The target is a bacterial polymerase beta nucleotidyltransferase domain-containing protein.

Target sequence: MTMPNMPTLASELVQQIVDLVVQTCDPEKIVLFGSRARGTNKPDSDIDLFVVVKEASEPEWERSRPIDEALWPLRIPVDTQVVVRTPAEIEEWKGASLALETKALREGKVLYERQR

Starting antibody Fv, numbered sequentially along each chain: VH: EVQLVQSGAEVKKPGSSVKVSCKASGYTFTNHLDSWVRQAPGQGLEWMGVISPGLGLTNYAQKFQGRVTITADESTSTAYMELSSLRSEDTAVYYCARQDFRRGTGLDYWGQGTLVTVSS VL: NFMLTQPHSVSESPGKTVTISCTRSSGSLGSRSVQWYQQRPGSAPTTVIYEGSKRPSGVPDRFSGSIDSSSNSASLTISGLKTEDEADYYCQSADYSSYVFVFGGGTKLTVL

In silico complex, binder last:
């Protein structure tokens, strides 16, 4: 039985997901982090995205919902983990070496940044 | 003015295939999902499958797996649904519908429908 | 997979209030998990409620939606019923575990 949506995990898929995120929440910046950013990933490793938005009125855990709703019907065989933060939230945690914000910005690969 | 305009009605024989088109306008085609839903005469709505034109990825309801193929042409902003091995119970109105990511799993704009009649 | 069960038909007089139920057979309905569509004869469906209780622009506020977790059901309520509300109404949700969209069987609303 052939599974639908058995995509290659090439950089094209990651870029297509980035494009979807840009259209969904109009971000300032998107950073790939985790094993895919380090190049230590397996084909089935998660796609970890740290997304910076100018403002957010929703609680943190609600912000990824539109992106999750767009992706789940497609049965992508890897999980996409999206964390959405504002610059104020990033600034608040700037000095914490173990904070997710610090790790993503330190270790991550910028895939999108809004042009001025 | 979001619009989804579908191809015209078709009459088909059992065992043949049909391909229905759905041309999108008034929005960025690659930023939304395109779902296909059918409705047999006097019956309810039945989801068939979905495509992300931006990702090029599809998913089909189990009932149609192996018979349905959904494709998209980004250059013409057109989605297509092809159903093969047609039977009389495939007689239905076939709709394309857009999913707006910001509205969860909702289908916010629908095409006008395409009647496909399968008869010998 | 789960099913969404709606009454086959409901009827009520103009000016009154009608409620159409949509019950999920297994697993829990989330508070934002249900959409409602209106389908007039010969026409494509249109959204009247999304994410459980939200109205699209242009839908009158006499249409409202709710989720009741104790009965595992959604409700579409139409107050101030008008003859133009006579249509078929479908609820819809998603089965995240099987990756499918699920529609209710539909309810024919007659305004007498």

All structures and binding effects here are computed rather than measured, and may be mistaken.

The first variant combines heavy Asn31Thr and Gln99Leu. Asn31 hydrogen-bonds to target Gln23, and Gln99 to the backbone of target Glu69. The pair is predicted to be very harmful, so the starting design remains the reference. No reliable binding pose emerges. Leucine cannot replace glutamine's hydrogen bond, which may matter, but the two effects are not separated.

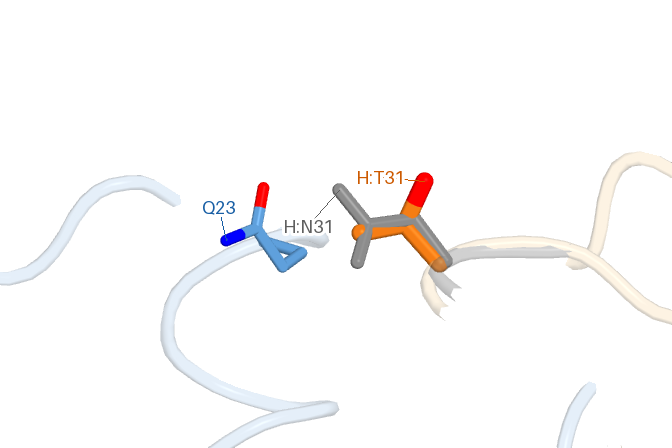
Heavy Asn31Thr overlaid on the reference pose, with the old side chain gray, the new one orange and target Gln23 blue. The close-ups each come from a single predicted structure, whose polar contacts are dashed; the text goes by what most predictions agree on, which may be fewer bonds.

Heavy Phe101Ile replaces a CDR-H3 ring that rests against target Leu20, Thr24 and Ala70. The calculation strongly disfavors it and cannot place the antibody with confidence. A smaller, branched side chain probably cannot span these helical residues as the flat ring does.

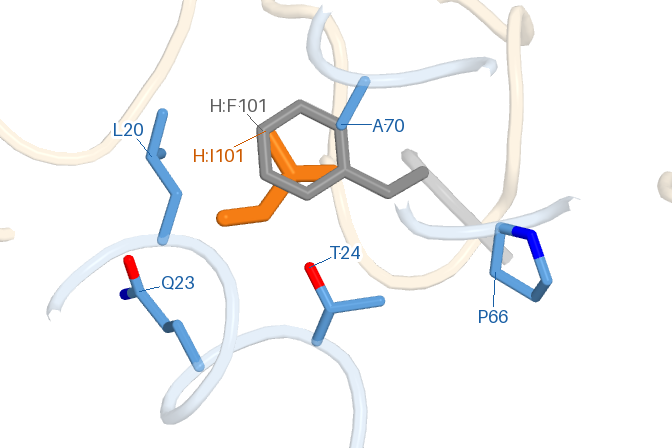
Heavy Phe101Ile beside target Leu20, Thr24 and Ala70.

Heavy Leu33His changes a CDR-H1 residue touching target Ala70, Pro73 and Leu74. The predicted effect is large and positive, and this variant becomes the reference. Histidine stays against Ala70 and Leu74 and hydrogen-bonds to the Ala70 backbone, while heavy Leu55 gains contact with target Leu20. The benefit likely comes from satisfying a polar backbone group while still filling the space.

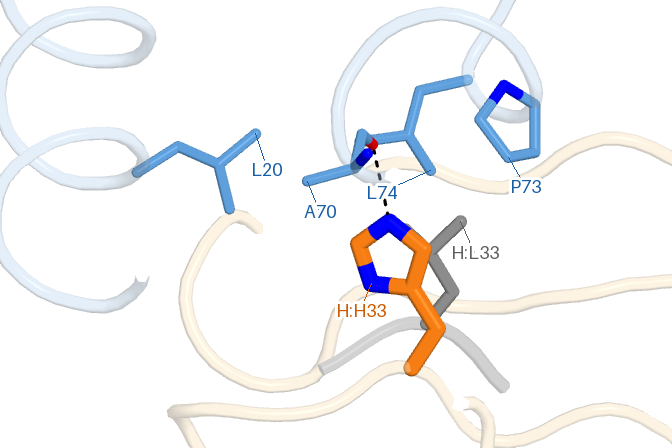
Heavy Leu33His with target Leu20, Ala70, Pro73 and Leu74.

Heavy Phe101Arg replaces the ring that now lies against target Thr24, Pro66, Glu69 and Ala70. It underperforms badly in silico. Arginine only grazes target Gln23 and Thr24, and light Phe101 loses target Pro73, although heavy Asn59 and Thr105 pick up contacts. A flexible, charged chain seems a poor substitute for aromatic packing, even near an acidic residue.

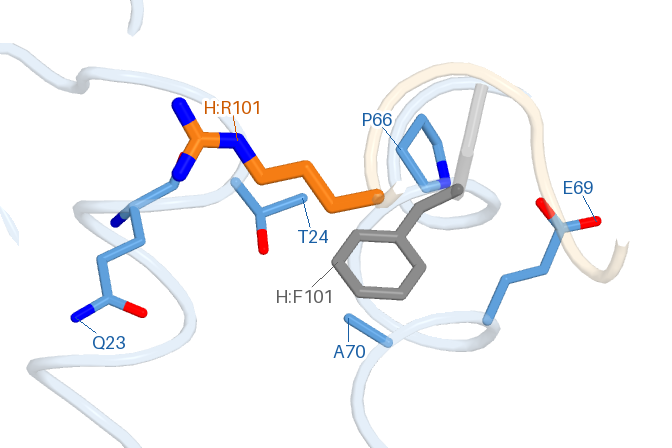
Heavy Phe101Arg with target Gln23, Thr24, Pro66, Glu69 and Ala70.

Heavy Val50Ala comes with light Tyr99Arg. The valine touches target Pro73, and the tyrosine lies against target Trp72 and Arg75. The calculation heavily disfavors the pair, leaving the binding geometry uncertain. Alanine may open a gap over Pro73, while the new arginine may repel Arg75; either could be responsible.

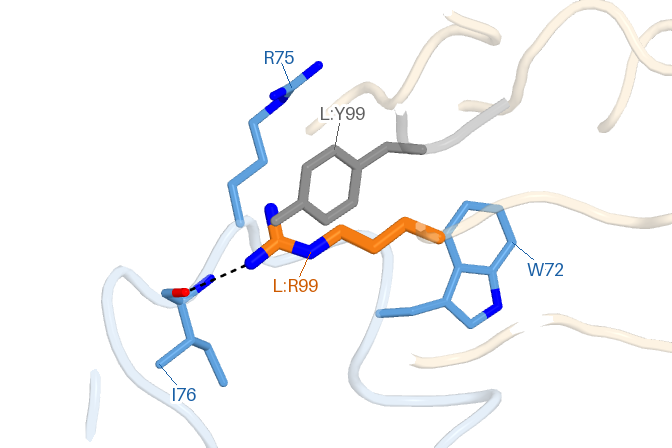
Light Tyr99Arg near target Trp72, Arg75 and Ile76.

Heavy His33Leu and Phe101Leu replace the histidine bonded to the target Ala70 backbone and the ring covering that same alanine. The predicted effect is strongly negative, with no dependable pose. The reversion undoes an earlier gain, so the cost of leucine at heavy 101 cannot be read separately.

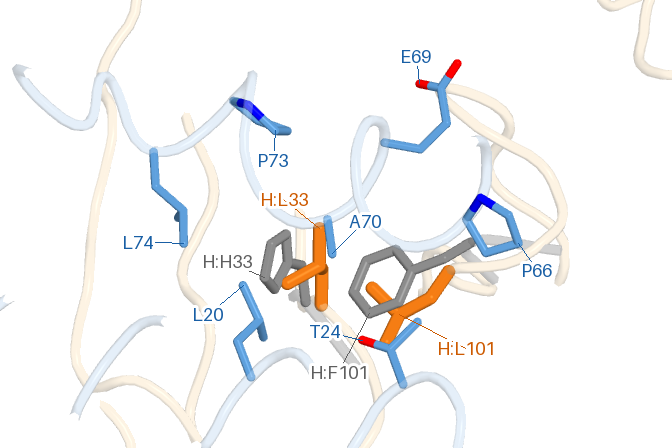
Heavy His33Leu and Phe101Leu overlaid on the reference pose, near target Thr24, Ala70 and Leu74.

Another variant pairs heavy His33Leu with Phe101Pro, changing the same two partners of target Ala70. It falls far below the reference in silico, and its placement is unresolved. Besides losing histidine's hydrogen bond and the aromatic packing, it may distort CDR-H3 through proline's restricted backbone.

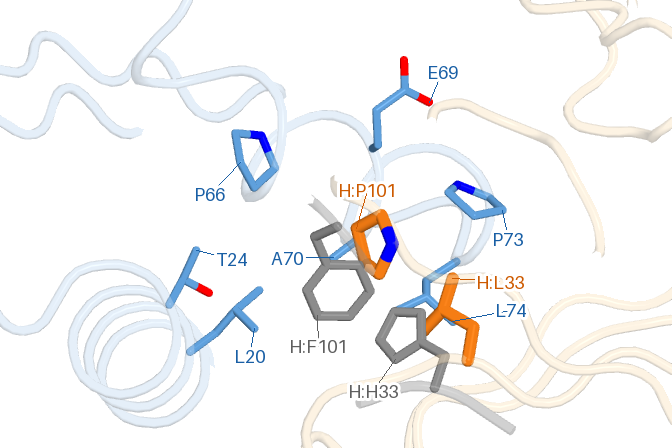
Heavy His33Leu and Phe101Pro with target Thr24, Pro66, Ala70 and Leu74.

Heavy Asn31Thr and Leu57Ile alter residues touching target Gln23 and Leu74, respectively. The combination is predicted to be helpful, and both substitutions enter the reference. Thr31 only brushes Gln23, whereas Ile57 keeps Leu74 and also reaches target Gln16. Heavy Phe101 loses contact with target Thr24. Isoleucine's branching may fit this surface better, though neither substitution is tested alone. Thr31 being acceptable here casts suspicion on Gln99Leu in the first variant.

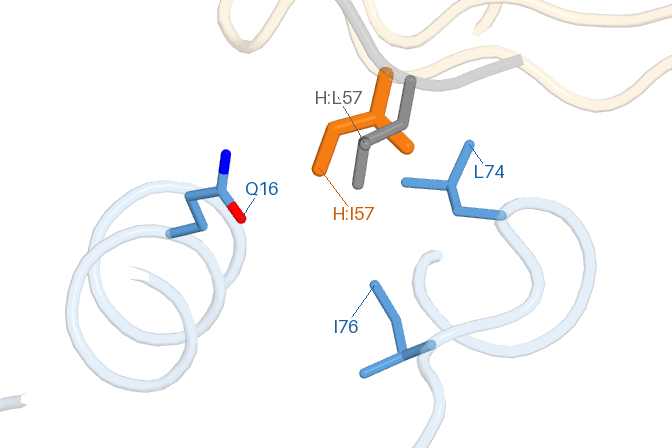
Heavy Leu57Ile beside target Gln16, Leu74 and Ile76.

Heavy Arg102Lys accompanies light Tyr99Phe. The arginine rests on target Pro66, and the tyrosine on target Trp72 and Arg75. This variant underperforms in silico. Lysine makes no persistent target contact, while phenylalanine retains both of tyrosine's partners. Arginine's longer reach may be what is missed, although a role for the tyrosine hydroxyl cannot be excluded.

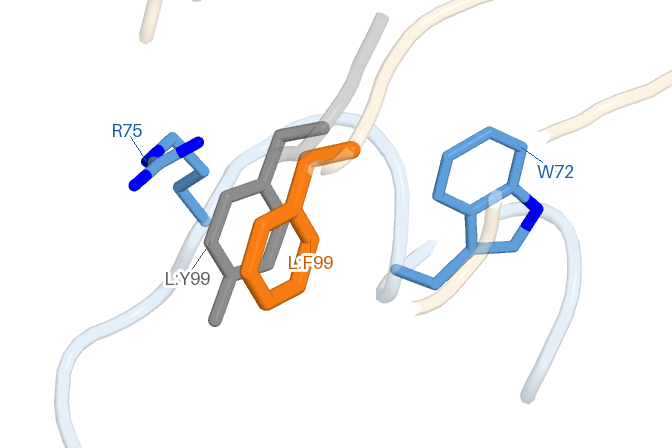
Light Tyr99Phe with target Trp72 and Arg75.

Heavy Thr105Tyr and light Tyr96Arg change two neighbors of target Trp72; Tyr96 also hydrogen-bonds to target Glu69. Together they are predicted to be very harmful. No trustworthy complex is obtained, so explanations are tentative: tyrosine may crowd the space threonine occupied, and arginine may cover the tryptophan less well than a ring.

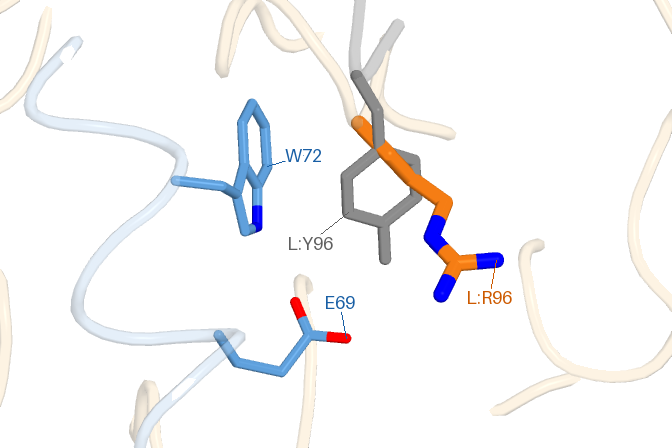
Light Tyr96Arg overlaid on the reference pose, beside target Glu69 and Trp72.

Heavy Gly54Leu is combined with heavy Thr105Tyr. Gly54 skims target Gln23, and Thr105 sits against target Trp72. The variant is strongly disfavored by the calculation and finds no convincing pose. Both variants carrying Tyr105 fare poorly, suggesting limited room beside Trp72, though neither isolates it.

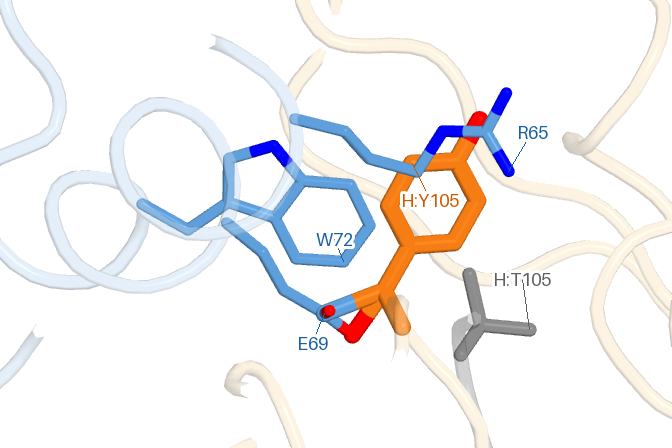
Heavy Thr105Tyr near target Arg65, Glu69 and Trp72.

Heavy Ser52Val and Leu55Phe enlarge two CDR-H2 residues that touch target Leu74 and Leu20, respectively. The predicted effect is sharply negative, and the antibody's position is left in doubt. The loop may lack room for the added bulk at one or both sites.

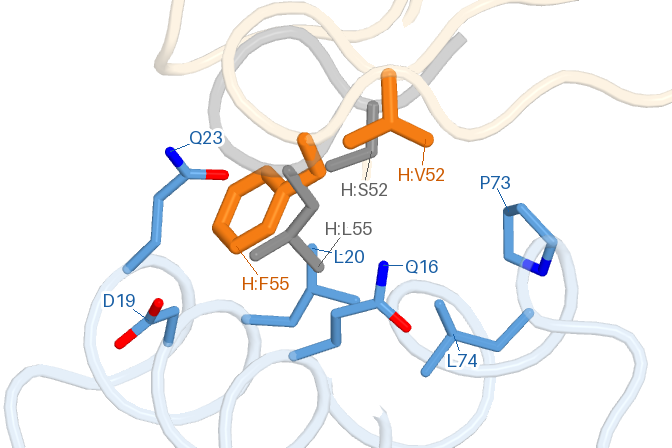
Heavy Ser52Val and Leu55Phe near target Gln16, Leu20 and Leu74.

Heavy Gly54Leu is paired with light Ala94Pro. The glycine scarcely reaches target Gln23, and the alanine, in CDR-L3, touches target Trp72. This variant outperforms the reference in silico and replaces it. Leu54 settles against target Leu20 and Gln23, and Pro94 keeps the Trp72 contact. Heavy Asn59 reaches target Leu74, and new backbone hydrogen bonds link heavy Arg102 with target Gln23 and light Arg32 with target Arg65. Meanwhile, heavy Gln99 loses its bond to target Glu69, and heavy His33 and Phe101 lose target Pro73 and Pro66, respectively. Added hydrophobic contact, a stiffer light-chain loop or both could explain the gain.

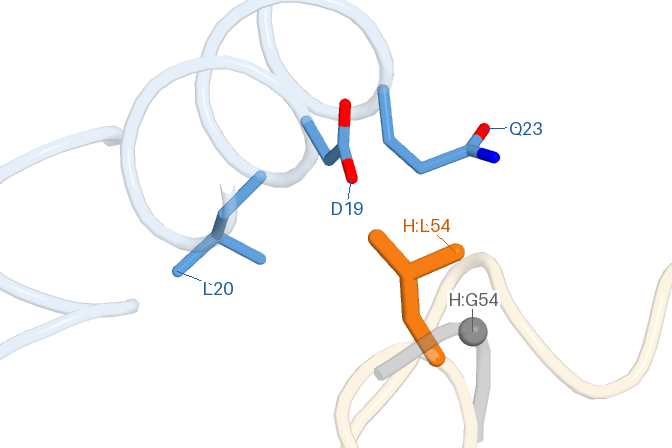
Heavy Gly54Leu with target Asp19, Leu20 and Gln23.

Heavy Ile57Leu and light Pro94Leu replace residues resting on target Leu74 and Trp72, respectively. The calculation strongly disfavors the pair, so the reference stands. Heavy Leu57 only grazes target Gln16, Leu74 and Ile76, and light Leu94 hardly meets target Trp72 and Pro73. Heavy Leu55 also loses target Leu20, light Phe101 loses target Trp72, and light Arg32 loses its backbone bond to target Arg65. Either leucine may fit awkwardly enough to loosen the surrounding interface.

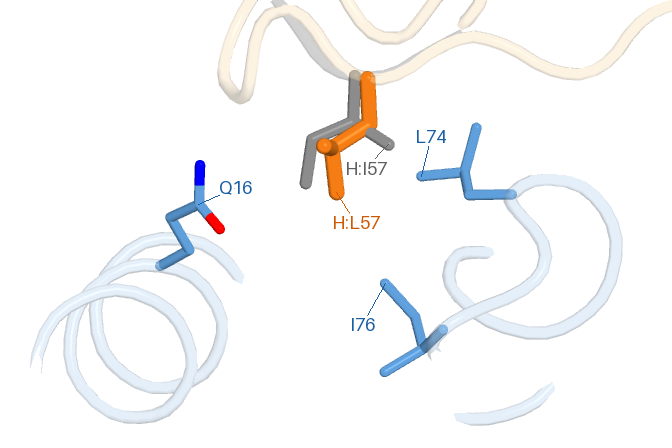
Heavy Ile57Leu beside target Gln16, Leu74 and Ile76.

The best design carries heavy Asn31Thr, Leu33His, Gly54Leu and Leu57Ile, with light Ala94Pro. It far outperforms the start in silico, and its interface is predicted with confidence.

Final Fv: VH: EVQLVQSGAEVKKPGSSVKVSCKASGYTFTTHHDSWVRQAPGQGLEWMGVISPLLGITNYAQKFQGRVTITADESTSTAYMELSSLRSEDTAVYYCARQDFRRGTGLDYWGQGTLVTVSS VL: NFMLTQPHSVSESPGKTVTISCTRSSGSLGSRSVQWYQQRPGSAPTTVIYEGSKRPSGVPDRFSGSIDSSSNSASLTISGLKTEDEADYYCQSPDYSSYVFVFGGGTKLTVL

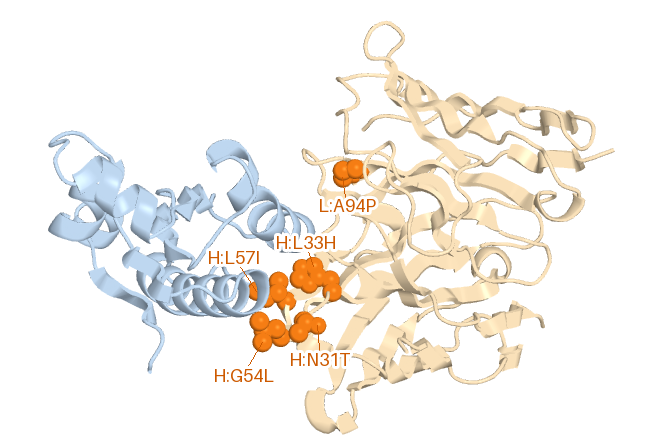
The final complex, with the target pale blue, the antibody pale orange and the side chains that differ from the start as orange spheres.

Against this target, the predictions favor covering its helical surface at Leu20, Ala70, Trp72, Pro73 and Leu74 while hydrogen-bonding to nearby backbone. The clearest preferences, from single substitutions, are for histidine at heavy 33, which both packs and bonds, and for phenylalanine at heavy 101 over isoleucine or arginine.

Paired substitutions point less certainly to leucine at heavy 54, isoleucine at heavy 57 and arginine at heavy 102. Around target Trp72, the favored arrangement keeps compact residues at heavy 105 and light 94, with aromatic rings at light 96, 99 and 101. The predictions discourage extra bulk at heavy 52, 55 and 105, alanine at heavy 50, leucine at heavy 99 or light 94, and arginine at light 96 or 99, though each is seen only alongside another change.